# Fitting a nanobody to the MGS-like domain of carbamoyl phosphate synthase

Our target is the MGS-like domain of the carbamoyl phosphate synthase large chain from Thermoplasma acidophilum. The site we are looking at is built mostly from helices and loops, and it mixes hydrophobic side chains with polar and positively charged ones.

Here is the target: KSLQRSISSVLITVRDEDKPRIVDIARILLEKGVKLYATAGTSKFLADHGIPTETLYRVRDRREPRILDMISSGSIDMVINTTEMTAGAVRDGFKIRRICIMRGIPLIMNINLARAYAEALGQVEVDYREIGDYLQVS

And here is our starting binder, a nanobody of 118 residues: EVKLVESGGGLVQPGGSLRLSCAASGFTFSGSEIGWYRQTPGKQRDLVADILGPSITDYGDSVKGRFTISRDNTKNTVYLQMNSLKPEDTAVYYCAAIDLEGIAIAYWGQGTQVTVSS

In silico complex, binder last:
């Protein structure tokens, strides 16, 4: 159901180990007309590779625009987030996952899945069957 | 098919305790994020407790120190131990999960009623 919605904006936040792999994914999304948002480190890495993104900030950064506000307002259609949850629990990771849960926003946390999804985006019938049939919507 | 089934709700006196269970199937449980949310009539669901992996937890402010979330991967079950219950804890309690190895959209159970008589 949720993937019958047009995906026109994506937030990208990835751990350092995944940054080299996210470049191709982001390029695929740009070529398909998707607006890209990213956290500061991911945004800098993508910019260094010629991929523009709008930077969004965590609550503790005390800067706008904030990730949680953008997700809450409906400005983000999908989130790619591969940040590690070990080593003391990343509070922003919990908050992002929680708001995605509450808003029914797709959250992709596996870099291989993120690539497959980016390549399939725009092939609505395939995406609908693979995702809509397995989902319970709040 | 992902399935979450809550149990353990009921009527309890203020100051009492209850243990809720959420039995899960249809996804990779051990790596998943599972949480408890509660809802009173006319209000949105609020976070009660959340657990990622074996021990990374988060709690709503109003339940810290009174409620404990835990998981048993051998039984694919998440528990919410609720102590020192107050009338304000009266709500339908829902279990929700994100399968971190798949496309992470929330799966919700049907809910279990907890009533703390005042």
């Amino acid at each position: 159901k949720s993937l019958q919605r047009s995906i026109s904006s994506v937030l990208i936040t990835v751990r350092d180990e995944d940054k080299p792999r996210i470049v191709d994914i982001a390029r695929i999304l740009l070529e398909k007309g998707v607006k890209l948002y990213a956290t500061a480190g991911t945004s800098k890495f993508l910019a260094d590779h010629g991929i523009p993104t709008e930077t969004l900030y965590r609550v503790r950064d005390r800067r706008e625009p904030r990730i949680l506000d953008m997700i809450s307002s409906g400005s983000i259609d999908m989130v790619i987030n591969t940040t590690e949850m070990t080593a003391g629990a990343v509070r922003d990771g919990f908050k992002i996952r929680r708001i995605c849960i509450m808003r029914g926003i797709p959250l992709i946390m596996n870099i291989n899945l993120a690539r497959a999804y980016a390549e399939a985006l725009g092939q609505v019938e395939v995406d609908y069957r693979e995702i809509g049939d397995y989902l319970q919507v709040s | 098919e992902v399935k979450l089934v809550e149990s353990g709700g009921g009527l309890v006196q203020p100051g009492g305790s209850l243990r809720l269970s959420c039995a899960a199937s249809g996804f990779t449980f051990s790596g998943s994020e599972i949480g408890w949310y509660r809802q009173t009539p006319g209000k949105q669901r609020d976070l009660v407790a959340d657990i990622l992996g074996p021990s990374i937890t988060d709690y709503g402010d109003s339940v810290k120190g009174r409620f404990t979330i835990s998981r048993d991967n051998t039984k694919n079950t998440v528990y919410l131990q609720m102590n020192s219950l107050k009338p304000e804890d009266t709500a339908v309690y829902y279990c929700a999960a994100i399968d971190l190895e798949g496309i992470a959209i929330a799966y919700w159970g049907q809910g279990t009623q907890v009533t703390v008589s005042s």

Numbering runs sequentially along each chain, without an antibody scheme. Every structure and binding outcome here is computed rather than measured. Each candidate is made from the running best, which at first is the starting design.

## 1. E33G

If E33G is made in CDR1, binding to the target is likely to be poorer. The mutation removes a negative charge and frees the backbone, but neither version can be placed reliably on the target, so contacts offer no explanation. We keep the starting design.

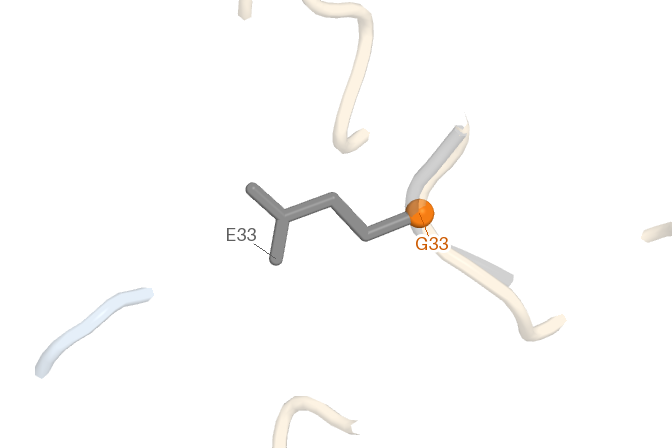
E33G, with the old binder laid onto the new pose, the old side chain gray and the new residue orange; target residues, elsewhere blue, are too distant to draw. Only one of the repeated predictions is pictured each time, with dashes for its possible hydrogen bonds; the description keeps to bonds found in a majority of the models.

## 2. D99E

The D99E change in CDR3 is predicted to be about neutral for binding. Where the starting design has no dependable pose, the longer acid just grazes target M109 and Q136. We stay with D99.

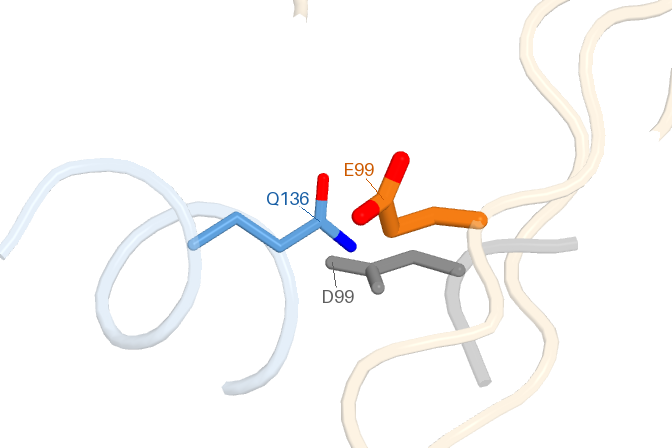
D99E beside target Q136.

## 3. I56W and I105T

Note that I56W and I105T together are expected to strengthen the complex. We now have a credible pose. In CDR2, W56 lies against target A87, V90 and F94, a hydrophobic patch suited to a broad aromatic ring. In CDR3, T105 rests on target Y128. This candidate cannot divide the credit between the mutations, and both enter the running best.

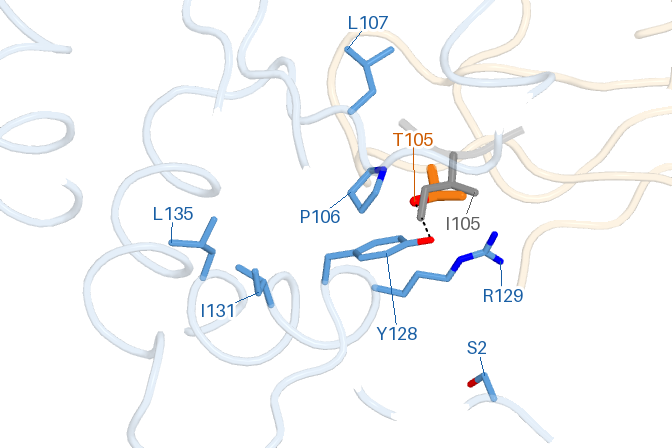
I105T among target residues including P106, L107 and Y128.

## 4. G102I

Within the binder's CDR3, G102I increases predicted affinity. Yet the glycine only skims target N110 and L113, and the isoleucine only skims L107 and L113.

So look elsewhere. Binder D58 gains contact with target F94, binder I98 with target L107, and binder I103 with target I108, while binder A104 loses its packing against target L107. A branched residue may restrict the loop in a way that seats its neighbours better. We carry I102 forward.

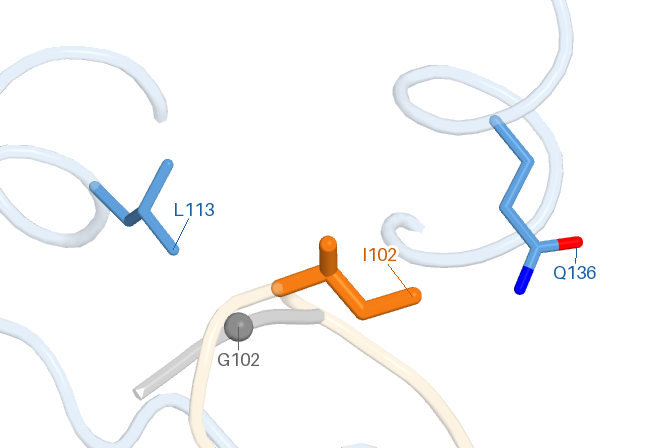
G102I with target L113 and Q136.

## 5. T105R

T105R is worth a look, because it impairs modelled binding. In the running best, binder T105 now sits against target G104 and P106, whereas arginine finds no lasting partner. A long, charged side chain probably fits poorly against this target loop. We keep threonine.

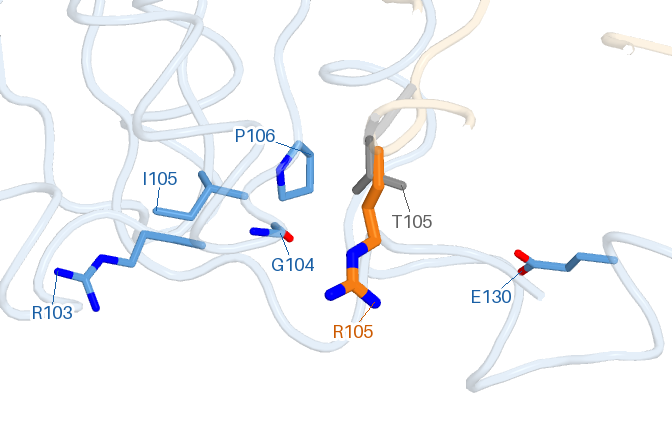
T105R near target R103, G104, I105, P106 and E130.

## 6. W56L

Predicted affinity after W56L stands far below that of the running best. The binder's tryptophan spans target M85, A87, V90 and F94, and with leucine we lose any reliable pose. Leucine is hydrophobic too, so the patch seems to need the ring's breadth as well. W56 stays.

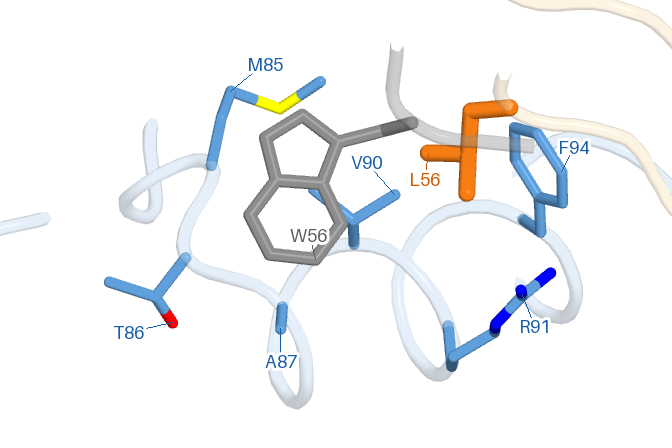
W56L with target residues including M85, A87, V90 and F94.

## 7. Y107Q

If we make Y107Q in CDR3, binding is likely to be comparable. Neither tyrosine nor glutamine holds a contact with the target, which may be why the ring is dispensable here. The running best keeps Y107.

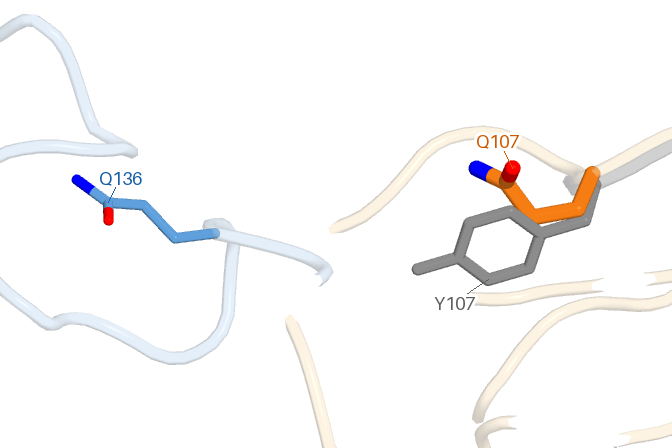
Y107Q with target Q136.

## 8. T105I

The T105I change hurts computed binding badly. Restoring the binder's original isoleucine gives up the contacts with target G104 and P106, puts nothing steady in their place, and moves the pose.

We can now see that T105 matters in its own right. Both side chains are beta-branched, so threonine's smaller size or its hydroxyl probably makes the difference. We retain it.

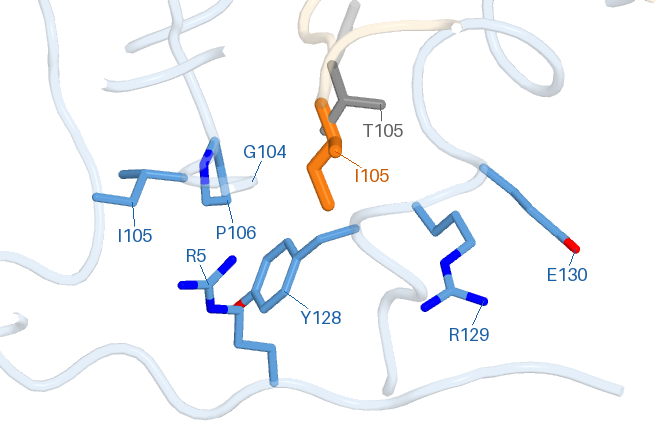
T105I among target residues including G104, P106 and Y128.

## 9. E101D

Notice that E101D, in CDR3, is expected to leave the complex about as strong as before. Glutamate only brushes target L113. The shorter aspartate meets target Q136, with a hydrogen bond involving backbone, and binder W56 picks up target T86. Added contacts, then, need not mean a better design. We keep E101.

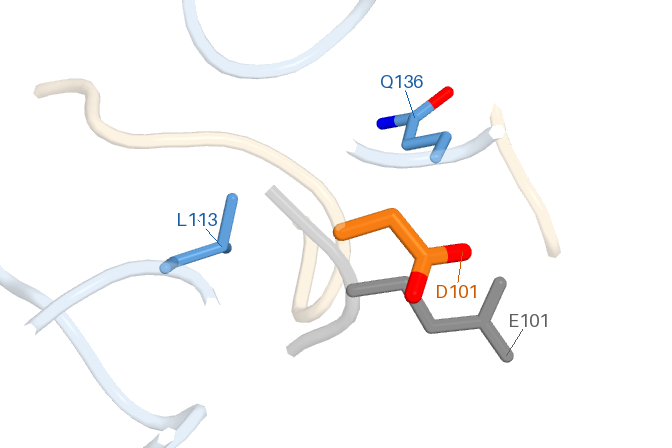
E101D with target L113 and Q136, the old binder laid onto the new pose.

## 10. L100F

Within CDR3, the L100F change increases the binder's modelled affinity. Both residues lean on target M109, so the partner is the same. Aromatic rings often pair well with methionine's polarizable sulfur, and phenylalanine may simply cover it better. F100 joins the running best.

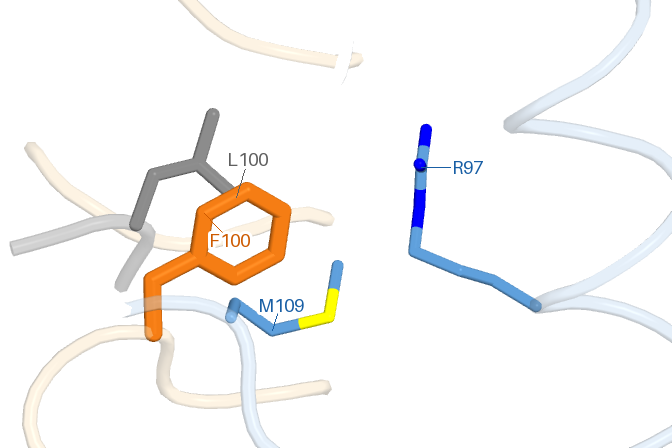
L100F beside target R97 and M109.

## 11. E101G

E101G deserves a look, because it is predicted to impair binding severely. In the current running best, binder E101 has a backbone hydrogen bond to target Q136, but with glycine no trustworthy pose emerges. Since aspartate is tolerated, the cause could be the lost charge or an overly flexible loop. E101 remains.

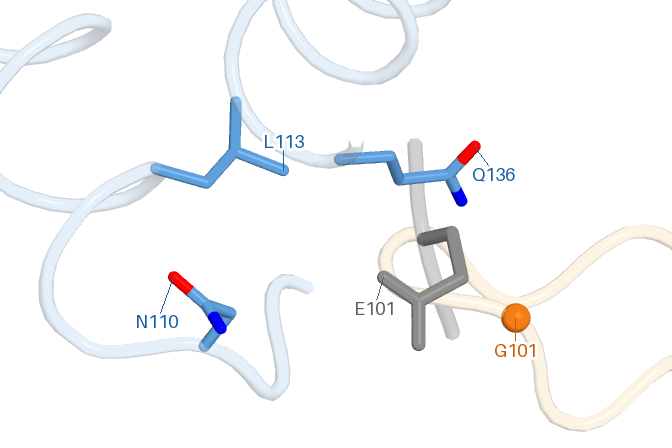
E101G with target N110, L113 and Q136.

## 12. A104G

Computed affinity after A104G stands above that of the running best. Alanine and glycine at this CDR3 position both make a main-chain hydrogen bond with the backbone of target L107, so the contacts do not explain the gain. Perhaps dropping the methyl group lets the backbones meet with less strain. We adopt G104.

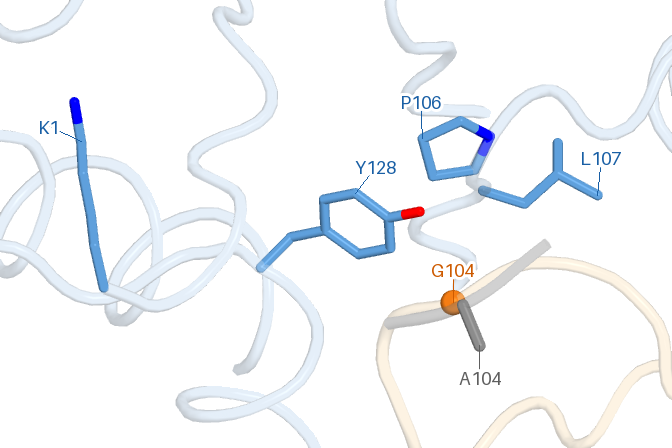
A104G near target K1, P106, L107 and Y128.

## 13. F100Y

If F100Y is made, binding is likely to be much the same. The binder's ring stays against target M109, and tyrosine adds a hydrogen bond to target R97. That bond may only repay the cost of taking the hydroxyl out of water. We continue with F100.

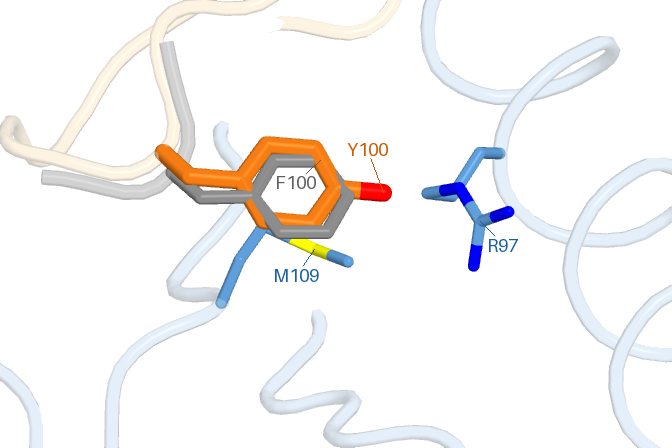
F100Y beside target R97 and M109.

## 14. E101R and T105Q

The combined E101R and T105Q change hurts predicted binding greatly. Binder position 101 reverses its charge and trades glancing contacts with target N110 and L113 for equally faint ones with L113, G132 and Q136. Binder Q105 still meets target G104 and hydrogen-bonds to its backbone, but loses threonine's contact with target P106. Either mutation or both could be responsible, and we take neither.

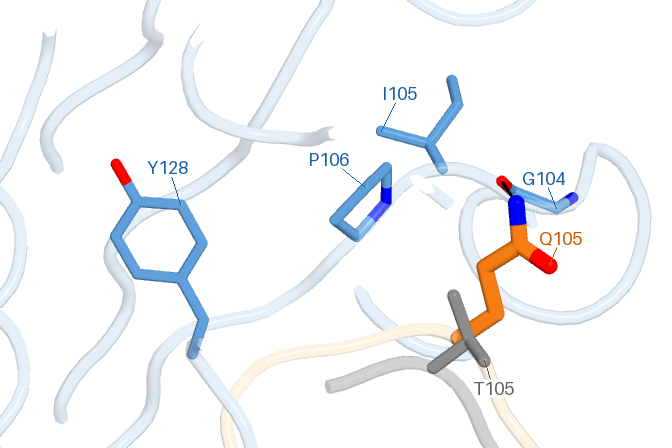
T105Q with target G104, I105, P106 and Y128.

## 15. I51F

Note that I51F, in CDR2, is expected to weaken the complex sharply. Isoleucine hardly reaches target F94, and phenylalanine keeps no target contact, yet the binder repositions. Binder E33 and D50 come off target F94, and binder L52 leaves target M85.

Instead, binder E33 meets target A87, binder Y37 meets target R98, and binder R45 hydrogen-bonds to the backbone of target I101. The bulkier ring may disturb the nanobody's own packing beneath CDR2. We keep I51.

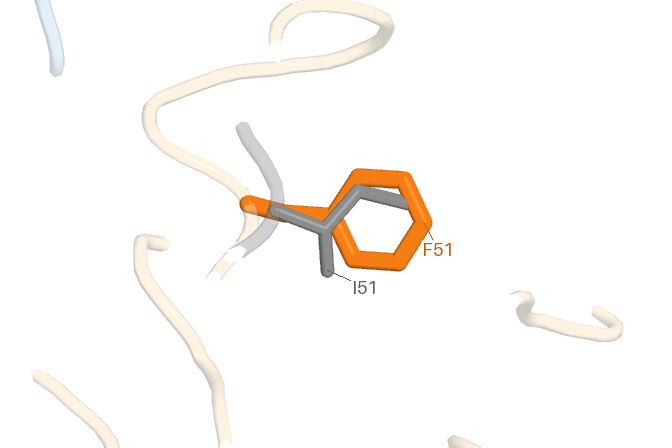
I51F, with the old binder laid onto the new pose and no target residue near enough to draw.

## What this target wants

Our best design is candidate 12, carrying I56W, L100F, G102I, A104G and I105T. It is predicted to bind far better than the start, with a confidently modelled interface.

Here is its sequence: EVKLVESGGGLVQPGGSLRLSCAASGFTFSGSEIGWYRQTPGKQRDLVADILGPSWTDYGDSVKGRFTISRDNTKNTVYLQMNSLKPEDTAVYYCAAIDFEIIGTAYWGQGTQVTVSS

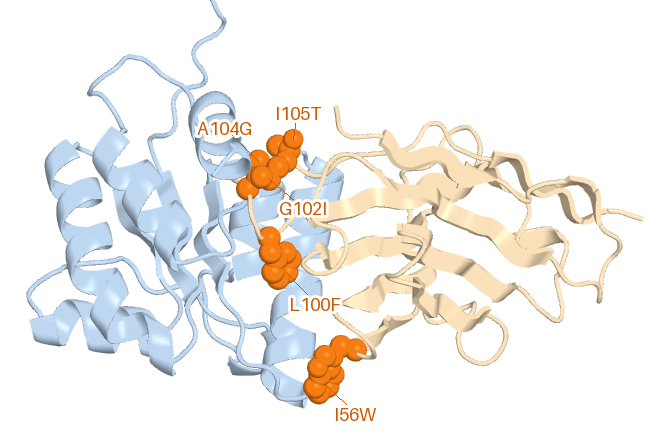
The whole final complex, with the target pale blue, the binder pale orange and side chains that differ from the start as orange spheres.

So what do the predictions favor? First, they favor broad hydrophobic cover. That means tryptophan at binder position 56, over target M85, T86, A87, V90 and F94, and an aromatic ring at binder position 100, against target M109. Next, they favor small residues where CDR3 follows the target loop. Binder G104 bonds to the backbone of target L107, and binder T105 fits against target G104 and P106.

Inherited residues complete the modelled interface, though most go untested here. Binder E33 forms a salt bridge with target R97, as binder D50 and D58 do with target R98. Binder Y37, I98, A106 and W108 gather around target I101, while binder I103 lies against target I108, L113, Y117 and I131.

Within the binder, the predictions also favor isoleucine at 51 and 102 and an acid at 101, despite their light contact with the target. They argue against phenylalanine at 51, leucine at 56, glycine at 101, and arginine or isoleucine at 105, and against stripping the side chain from E33.